# Mutating a nanobody against a YkgJ family protein

The target was a YkgJ family cysteine cluster protein from an unclassified Prochlorococcus.

Target sequence: MIRTSMLHWKCINNCGACCRLSPEERLEALRFLDQEQTKKYFSLVDKNGWCVNYNVDSCNCNIYDERPDFCRVSNISNIFNIEQNQVELFAINCCRDQINHIYGKDSAVLKRFETEIRKK

Starting nanobody, numbered sequentially along the chain: DVQLVESGGGLVQAGGSLGLSCAASGTDIIFSRMGWYRQAPGKQREMVATSDRHGIPDYADSAKGRFTISRDNAKNTVYLQMNSLKPEDTAVYYCNYRKMTIFRPSQDYWGQGTQVTVSS

Modelled complex:
């Protein structure tokens, strides 16, 4: 199926899917982090595999504007070796996959994400 | 939902050629390793060819010089051109997609398979 060229990545409010930081689930992604980033990553993981800055009531990151480099779409191309012109599509795919994993295929969160990335 | 649909299989004479294609939907293959694997009766599934996200191929010894993997990211499709076919190439050929994400471990997805039969 041909993908639309009108998709635009957007981080939606009340999602928090990316705050699931369980190291066992992210072993391959952790290989892209340098030593300092890895140390920071593990400092954020609570005993249940969630980020210590994750607000369970709002489903948001409490430090959104102060997120580490590996939590920012603007830094994806540098950290994960993604070509700059592909970063938006990569972010969409990763978020879609994680939202589906955390909330399910038919979830309101996934539907909201799909709607938001199709807006201008 | 990731779906992979193979086509192009069939019966061909030894020495002949056959082109396989695999159309992916529900994901973008641009960020991921794609591959062709095969399984002959009574044998384990084995790698034939892979293409990393940059288009760099890797081939099994049995395929080198005869088979060519290629991909068209815009059409979300991966191809296997098979030349100089031999009866021992007879197998069900499977398309493989190894999904890369930053939030979860890489996951393998498989197509339904397409039968290739090479007559002597």
């Amino acid at each position: 199926m041909i993908r639309t060229s009108m998709l635009h990545w957007k981080c939606i409010n009340n999602c928090g899917a990316c705050c699931r930081l369980s190291p066992e689930e992210r072993l391959e992604a952790l290989r892209f982090l340098d030593q300092e980033q890895t140390k920071k990553y593990f400092s954020l993981v609570d005993k249940n595999g969630w980020c210590v800055n994750y607000n369970v009531d709002s489903c948001n990151c409490n430090i959104y504007d102060e997120r580490p480099d590996f939590c920012r779409v603007s830094n994806i191309s540098n950290i994960f070796n993604i070509e700059q012109n592909q970063v938006e599509l990569f972010a969409i795919n990763c978020c879609r996959d994680q939202i589906n994993h955390i909330y399910g295929k038919d979830s309101a969160v996934l539907k909201r994400f799909e709607t938001e990335i199709r807006k201008k | 939902d990731v779906q992979l649909v193979e086509s192009g299989g069939g019966l061909v004479q030894a020495g002949g050629s056959l082109g396989l294609s695999c159309a992916a939907s529900g994901t973008d293959i641009i960020f991921s390793r794609m591959g062709w694997y095969r399984q002959a009766p009574g044998k384990q599934r084995e790698m034939v060819a892979t293409s990393d996200r940059h288009g760099i191929p890797d081939y099994a010894d049995s395929a080198k010089g005869r088979f060519t993997i290629s991909r068209d990211n815009a059409k979300n499709t991966v191809y296997l051109q098979m030349n100089s076919l031999k009866p021992e190439d007879t197998a069900v050929y499977y398309c493989n997609y190894r999904k890369m994400t930053i939030f979860r471990p890489s996951q393998d997805y498989w197509g339904q398979g397409t039968q290739v039969t090479v007559s002597s």

All structures and changes in binding described here were predicted by a computational model, not measured.

## Candidate 1: R53K + R104K

The binder's R53, in CDR2, hydrogen-bonded to the backbone of target F80 and N81. Its R104, in CDR3, formed a salt bridge with target D97 and lay against Q98 and H101.

With lysine at both positions, the candidate ranked far worse, leaving the starting design as the incumbent. The model could not place it reliably. Lysine keeps the charge but lacks arginine's flat, hydrogen-bonding guanidinium group, which may have mattered at either site.

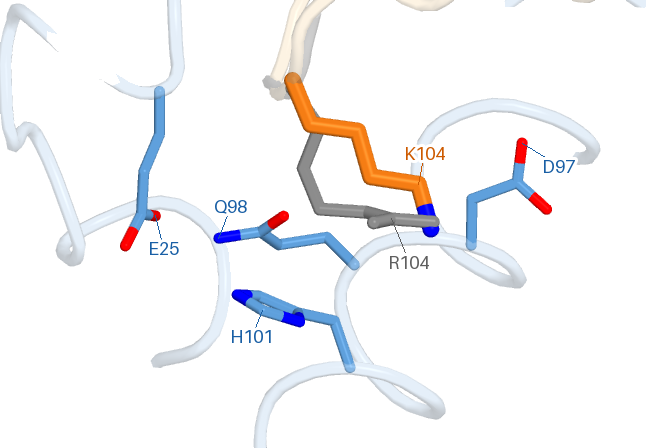
R104K is shown with the old side chain in gray, the new in orange, and target E25, D97, Q98 and H101 in blue. Throughout, dashed lines are the polar contacts of just the one model drawn; the description keeps to bonds found in a majority of the models.

## Candidate 2: F31L + F103W

Leucine replaced CDR1's F31, which touched target I82, Q86, L89 and F90. Tryptophan replaced CDR3's F103, which sat among target C18, R26, C94, C95 and Q98.

The pair was predicted to bind far worse and was dropped. No dependable structure emerged, so lost aromatic surface at 31 and crowding at 103 remained only possibilities.

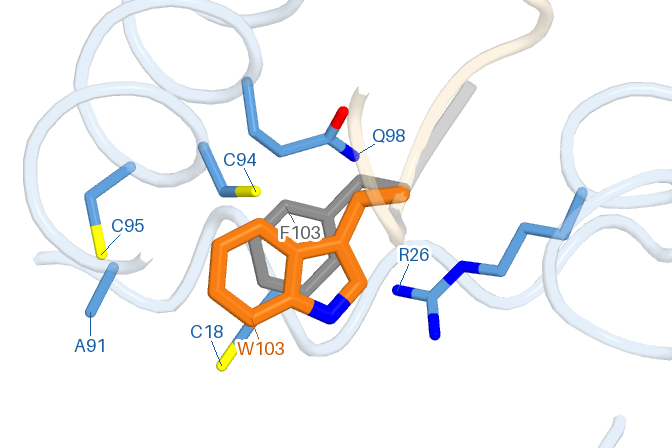
F103W is shown among target C18, R26, C94, C95 and Q98.

## Candidate 3: I30P + T101G

Binder I30, resting on target Q86, became proline, and binder T101, against target D97, became glycine.

The candidate ranked about the same, and the incumbent stayed. P30 still touched target Q86, while G101 only grazed target A29. Binder R104 switched its salt bridge from target D97 to E25. Neither original side chain appeared essential.

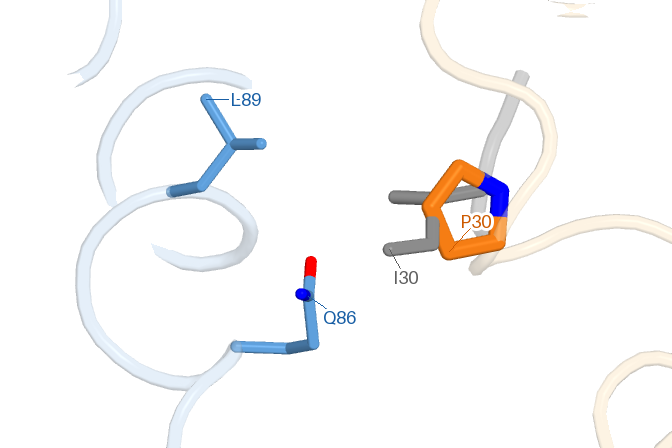
I30P appears beside target Q86 and L89.

## Candidate 4: I30A + I102W

Alanine shortened binder I30, beside target Q86. Tryptophan enlarged CDR3's I102, which occupied a hydrophobic patch formed by target F80, F90 and C94.

This combination was computed to be unfavorable and was not kept. A30 hardly reached target Q86. W102 met target A29, L33, F70, I76 and F80 and hydrogen-bonded to the F70 backbone, but left F90 and C94. Binder D28 also lost its hydrogen bond to target N93. The new contacts apparently did not repay the losses.

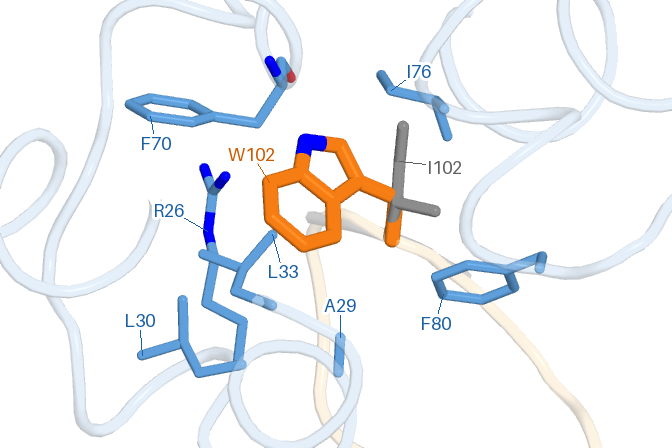
I102W is drawn with target A29, L33, F70, I76 and F80.

## Candidate 5: T101N + F103L

Asparagine replaced binder T101, against target D97, and leucine replaced F103 in the pocket lined by target C18, R26, C94, C95 and Q98.

Predicted binding was essentially unchanged, so neither mutation was adopted. N101 hydrogen-bonded to target D97, though binder R104 lost its salt bridge there. L103 retained most of the pocket contacts, and its backbone hydrogen-bonded to target R26, suggesting that the pocket did not require an aromatic ring.

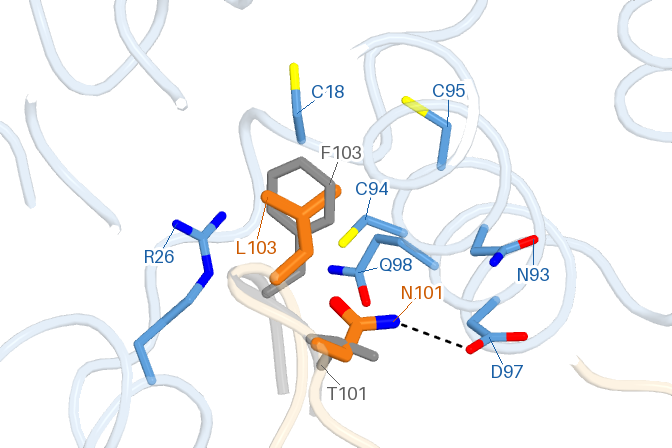
F103L and T101N appear with target C18, R26, C94, C95, D97 and Q98.

## Candidate 6: M100L + P105N

In CDR3, M100, which touched target F32, became leucine, and P105, which leaned on target E25, became asparagine.

The candidate was predicted to bind better and became the incumbent. L100 settled against target F90, and N105 hydrogen-bonded to the backbone of target E24, E25, L27 and E28. Binder R98 gained a salt bridge with target E28. Proline cannot donate hydrogen bonds, whereas asparagine can through both backbone and side chain. That plausibly helped, although the two mutations were not tested separately.

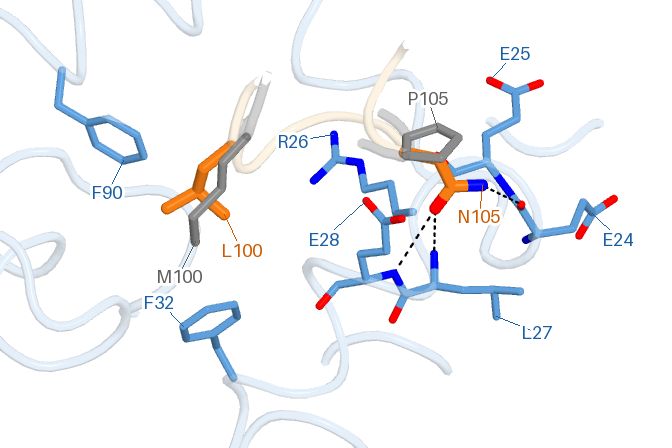
P105N and M100L are shown with target E24 through E28, F32 and F90.

## Candidate 7: R104F + N105I

Phenylalanine replaced binder R104, which paired with target D97 and touched H101. Isoleucine replaced binder N105, which held the target backbone between E24 and E28.

By the model, this candidate was far less likely to bind, and it was discarded. Its placement was uncertain, but neither hydrophobic side chain could have reproduced the original polar interactions.

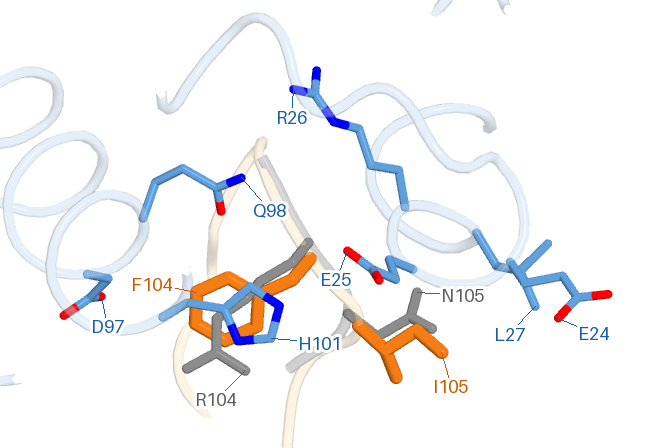
R104F and N105I appear near target E24, E25, D97 and H101.

## Candidate 8: F103Y + N105G

Binder F103, in the cysteine-lined pocket, gained a hydroxyl as tyrosine, while binder N105, bonded along target E24 to E28, became glycine.

The pair ranked far worse, and the incumbent held. Y103 kept the same partners, but G105 merely brushed target E28 and A29. Binder R98 lost its salt bridge, and L100 left target F90. Losing asparagine's bonds probably loosened the loop, though burying a hydroxyl may also have been costly.

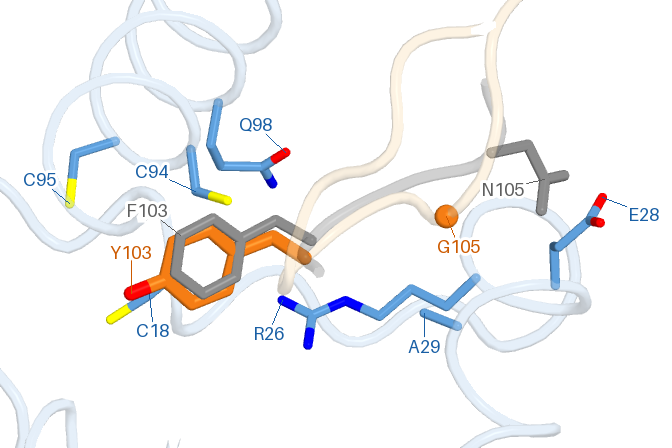
F103Y and N105G are drawn with target C18, R26, E28, A29, C94 and Q98.

## Candidate 9: R53N + N105E

Binder R53, bonded to the backbone of target F80 and N81, became asparagine. Binder N105, on the target's E24 to E28 stretch, became glutamate.

The change was computed to be roughly neutral and was not carried forward. N53 made little contact, but neighboring H54 bonded to the backbone of target N81. E105 kept bonds to the backbone of target E25, L27 and E28, despite lying near E28's negative charge. These bonds may have cushioned the change.

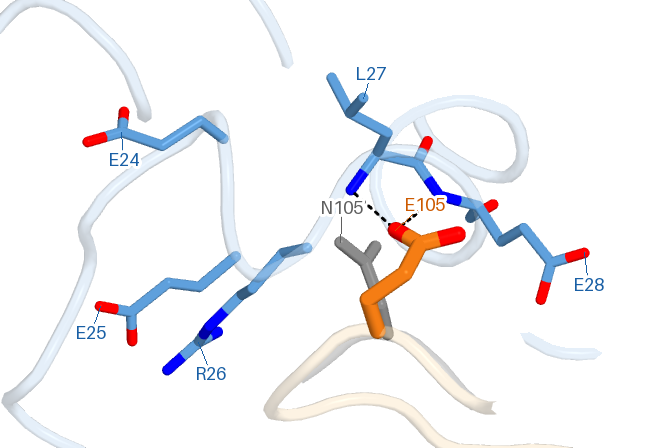
N105E is shown alongside target E24 through E28.

## Candidate 10: I102V + F103W

Valine trimmed binder I102, which in this incumbent touched target I76, F80, F90 and C94. Tryptophan enlarged binder F103 in the cysteine-lined pocket.

The candidate was predicted to bind worse and was set aside. V102 kept its partners, while W103 reached target V73 and lost C95. Looser packing at 102 or excess bulk at 103 could have been responsible; the contacts did not settle it.

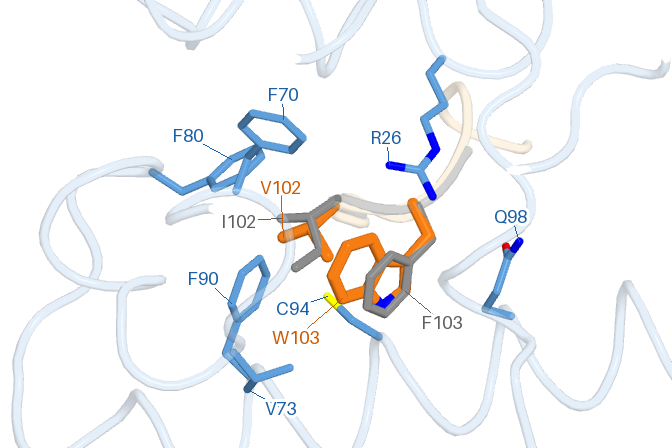
F103W and I102V appear among target R26, V73, F80, F90, C94 and Q98.

## Candidate 11: F31W + F103N

Binder F31, on target I82, Q86, L89 and F90, became tryptophan, and binder F103, against the target's cysteines, became asparagine.

These mutations were computed to be strongly unfavorable, and neither was kept. W31 shifted onto target L89, F90 and N93. N103 retained target Q98 and the backbone bond to R26 but lost the cysteines, suggesting that a small polar side chain filled this pocket poorly.

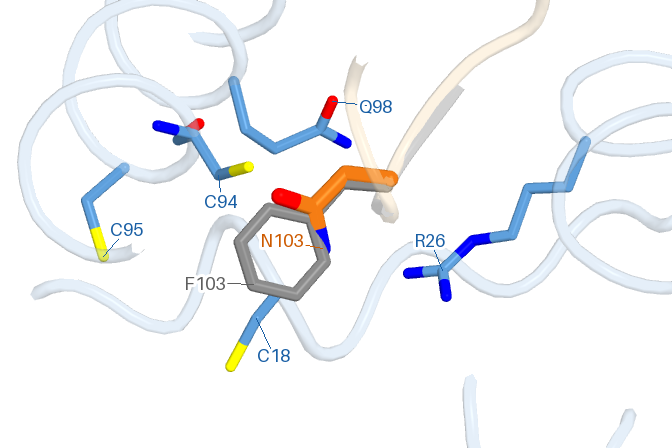
F103N is drawn with target C18, R26, C94, C95 and Q98.

## Candidate 12: F31Y + S106N

Tyrosine replaced binder F31 on the patch around target L89 and F90. Asparagine replaced binder S106, whose backbone and side chain hydrogen-bonded to target E28.

The model judged this candidate less likely to bind, so the incumbent remained. Y31 lost target I82 and L89, and N106 touched target E28 without hydrogen bonding. Either loss could have explained the decline.

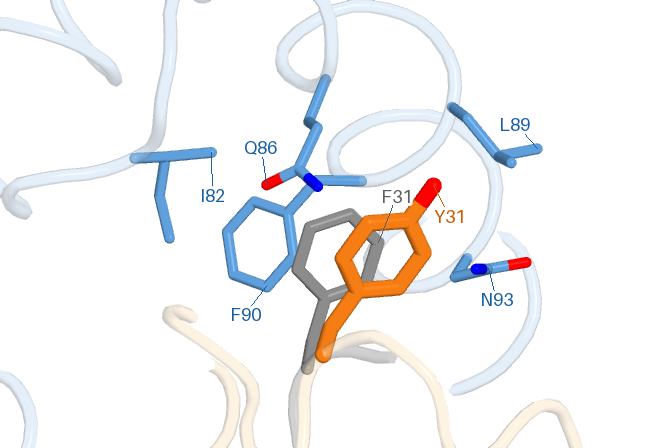
F31Y appears beside target I82, Q86, L89, F90 and N93.

## Candidate 13: T101M + N105Y

Binder T101, now only skimming target A29, C94 and D97, became methionine. Binder N105, bonded along target E24 to E28, became tyrosine.

Predicted binding was far worse, and the pair was dropped. M101 rested on target D97. Y105 kept the backbone-to-backbone bond with target E25 but lost those to E24, L27 and E28, probably because its ring could not substitute for a compact amide.

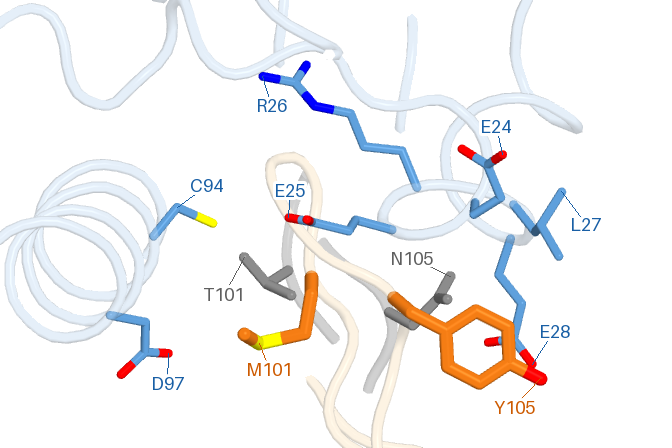
N105Y and T101M are shown with target E24 through E28, C94 and D97.

## Candidate 14: F103P + N105F

Proline replaced binder F103, which filled the pocket and bonded through its backbone to target R26. Phenylalanine replaced binder N105 against the target backbone around E25.

The candidate ranked far worse and was discarded. No trustworthy complex was predicted. Proline may have distorted the loop, and phenylalanine offered no side-chain hydrogen bonds.

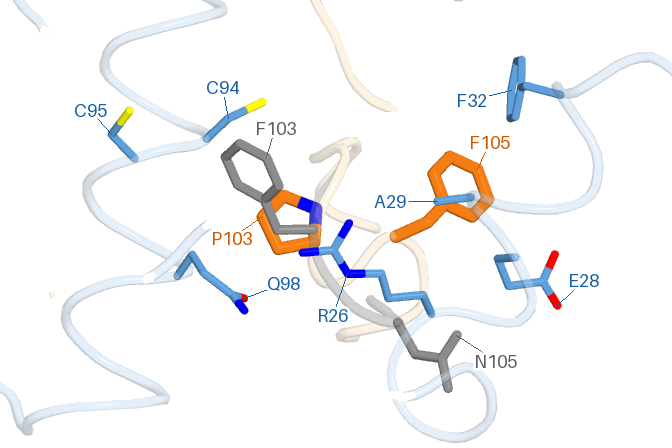
F103P and N105F appear with target R26, E28, F32, C94 and Q98.

## Candidate 15: I102P + F103L

Binder I102, against target I76, F80, F90 and C94, became proline. Binder F103, among the target's cysteines, became leucine.

The pair was computed to be unfavorable, leaving the incumbent in place. P102 kept the same partners, while L103 lost target C18 and C95. Because leucine had been tolerated in candidate 5, proline's constraint on the backbone was the likelier cause.

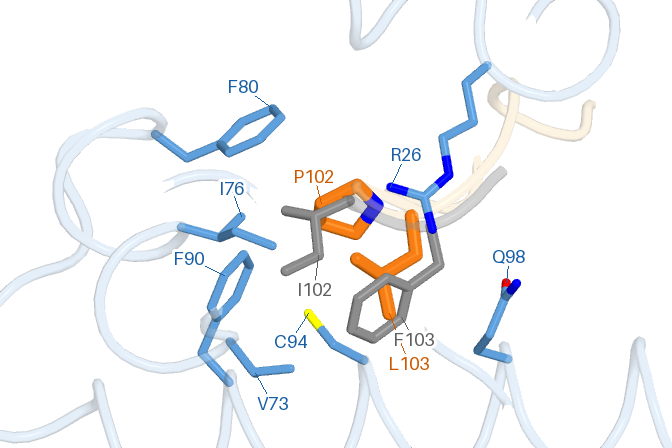
F103L and I102P are drawn among target R26, I76, F80, F90, C94 and Q98.

## Candidate 16: R98K + F103L

Lysine replaced CDR3's R98, which formed a salt bridge with target E28. Leucine again replaced binder F103, against target C18, R26, C94, C95 and Q98.

This candidate ranked better and became the incumbent. K98 made no lasting target contact, while L103 touched target C18, C94 and Q98 and kept the backbone bond to R26. Binder R53 gained a salt bridge with target E83 and a hydrogen bond to Q86, although some contacts elsewhere were lost. A small repositioning may have helped, but neither mutation could be credited alone.

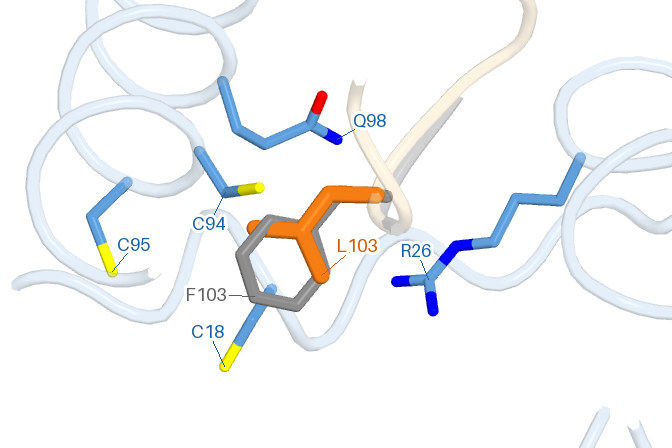
F103L is shown with target C18, R26, C94, C95 and Q98.

## The design with R98K + M100L + F103L + P105N

Candidate 16 was the overall best. It ranked far better than the starting nanobody, and its interface was predicted with confidence.

Final sequence: DVQLVESGGGLVQAGGSLGLSCAASGTDIIFSRMGWYRQAPGKQREMVATSDRHGIPDYADSAKGRFTISRDNAKNTVYLQMNSLKPEDTAVYYCNYKKLTILRNSQDYWGQGTQVTVSS

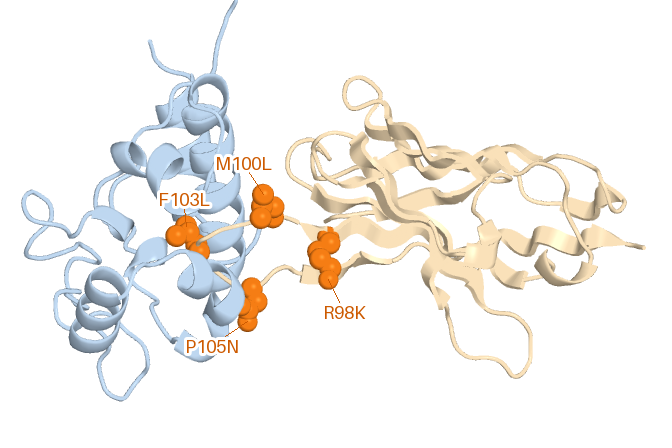
The final complex is shown with the target in pale blue, the binder in pale orange and the mutated side chains as orange spheres.

## What the predictions favored

The predictions favored a CDR3 with hydrophobic residues flanked by polar ones. Medium aliphatic side chains suited positions 100, 102 and 103: L100 met target F90, I102 met target I76, F80 and F90, and L103 entered the cysteine-lined pocket. Positively charged K99 and R104 paired with target D97. Position 105 suited a side chain able to hydrogen-bond to the target backbone around E24 to E28, with asparagine retained and glutamate tolerated, while S106 bonded to target E28.

Outside CDR3, binder F31 covered target Q86, L89 and F90. Binder D28, R53 and H54 supplied polar contacts, and positions 30 and 101 tolerated some change.

Because mutations came in pairs, the cautions for single positions are inferences. The predictions favored keeping F31, R104 and S106, and avoiding tryptophan or proline at 102 and 103, asparagine at 103, and glycine or bulky hydrophobic side chains at 105.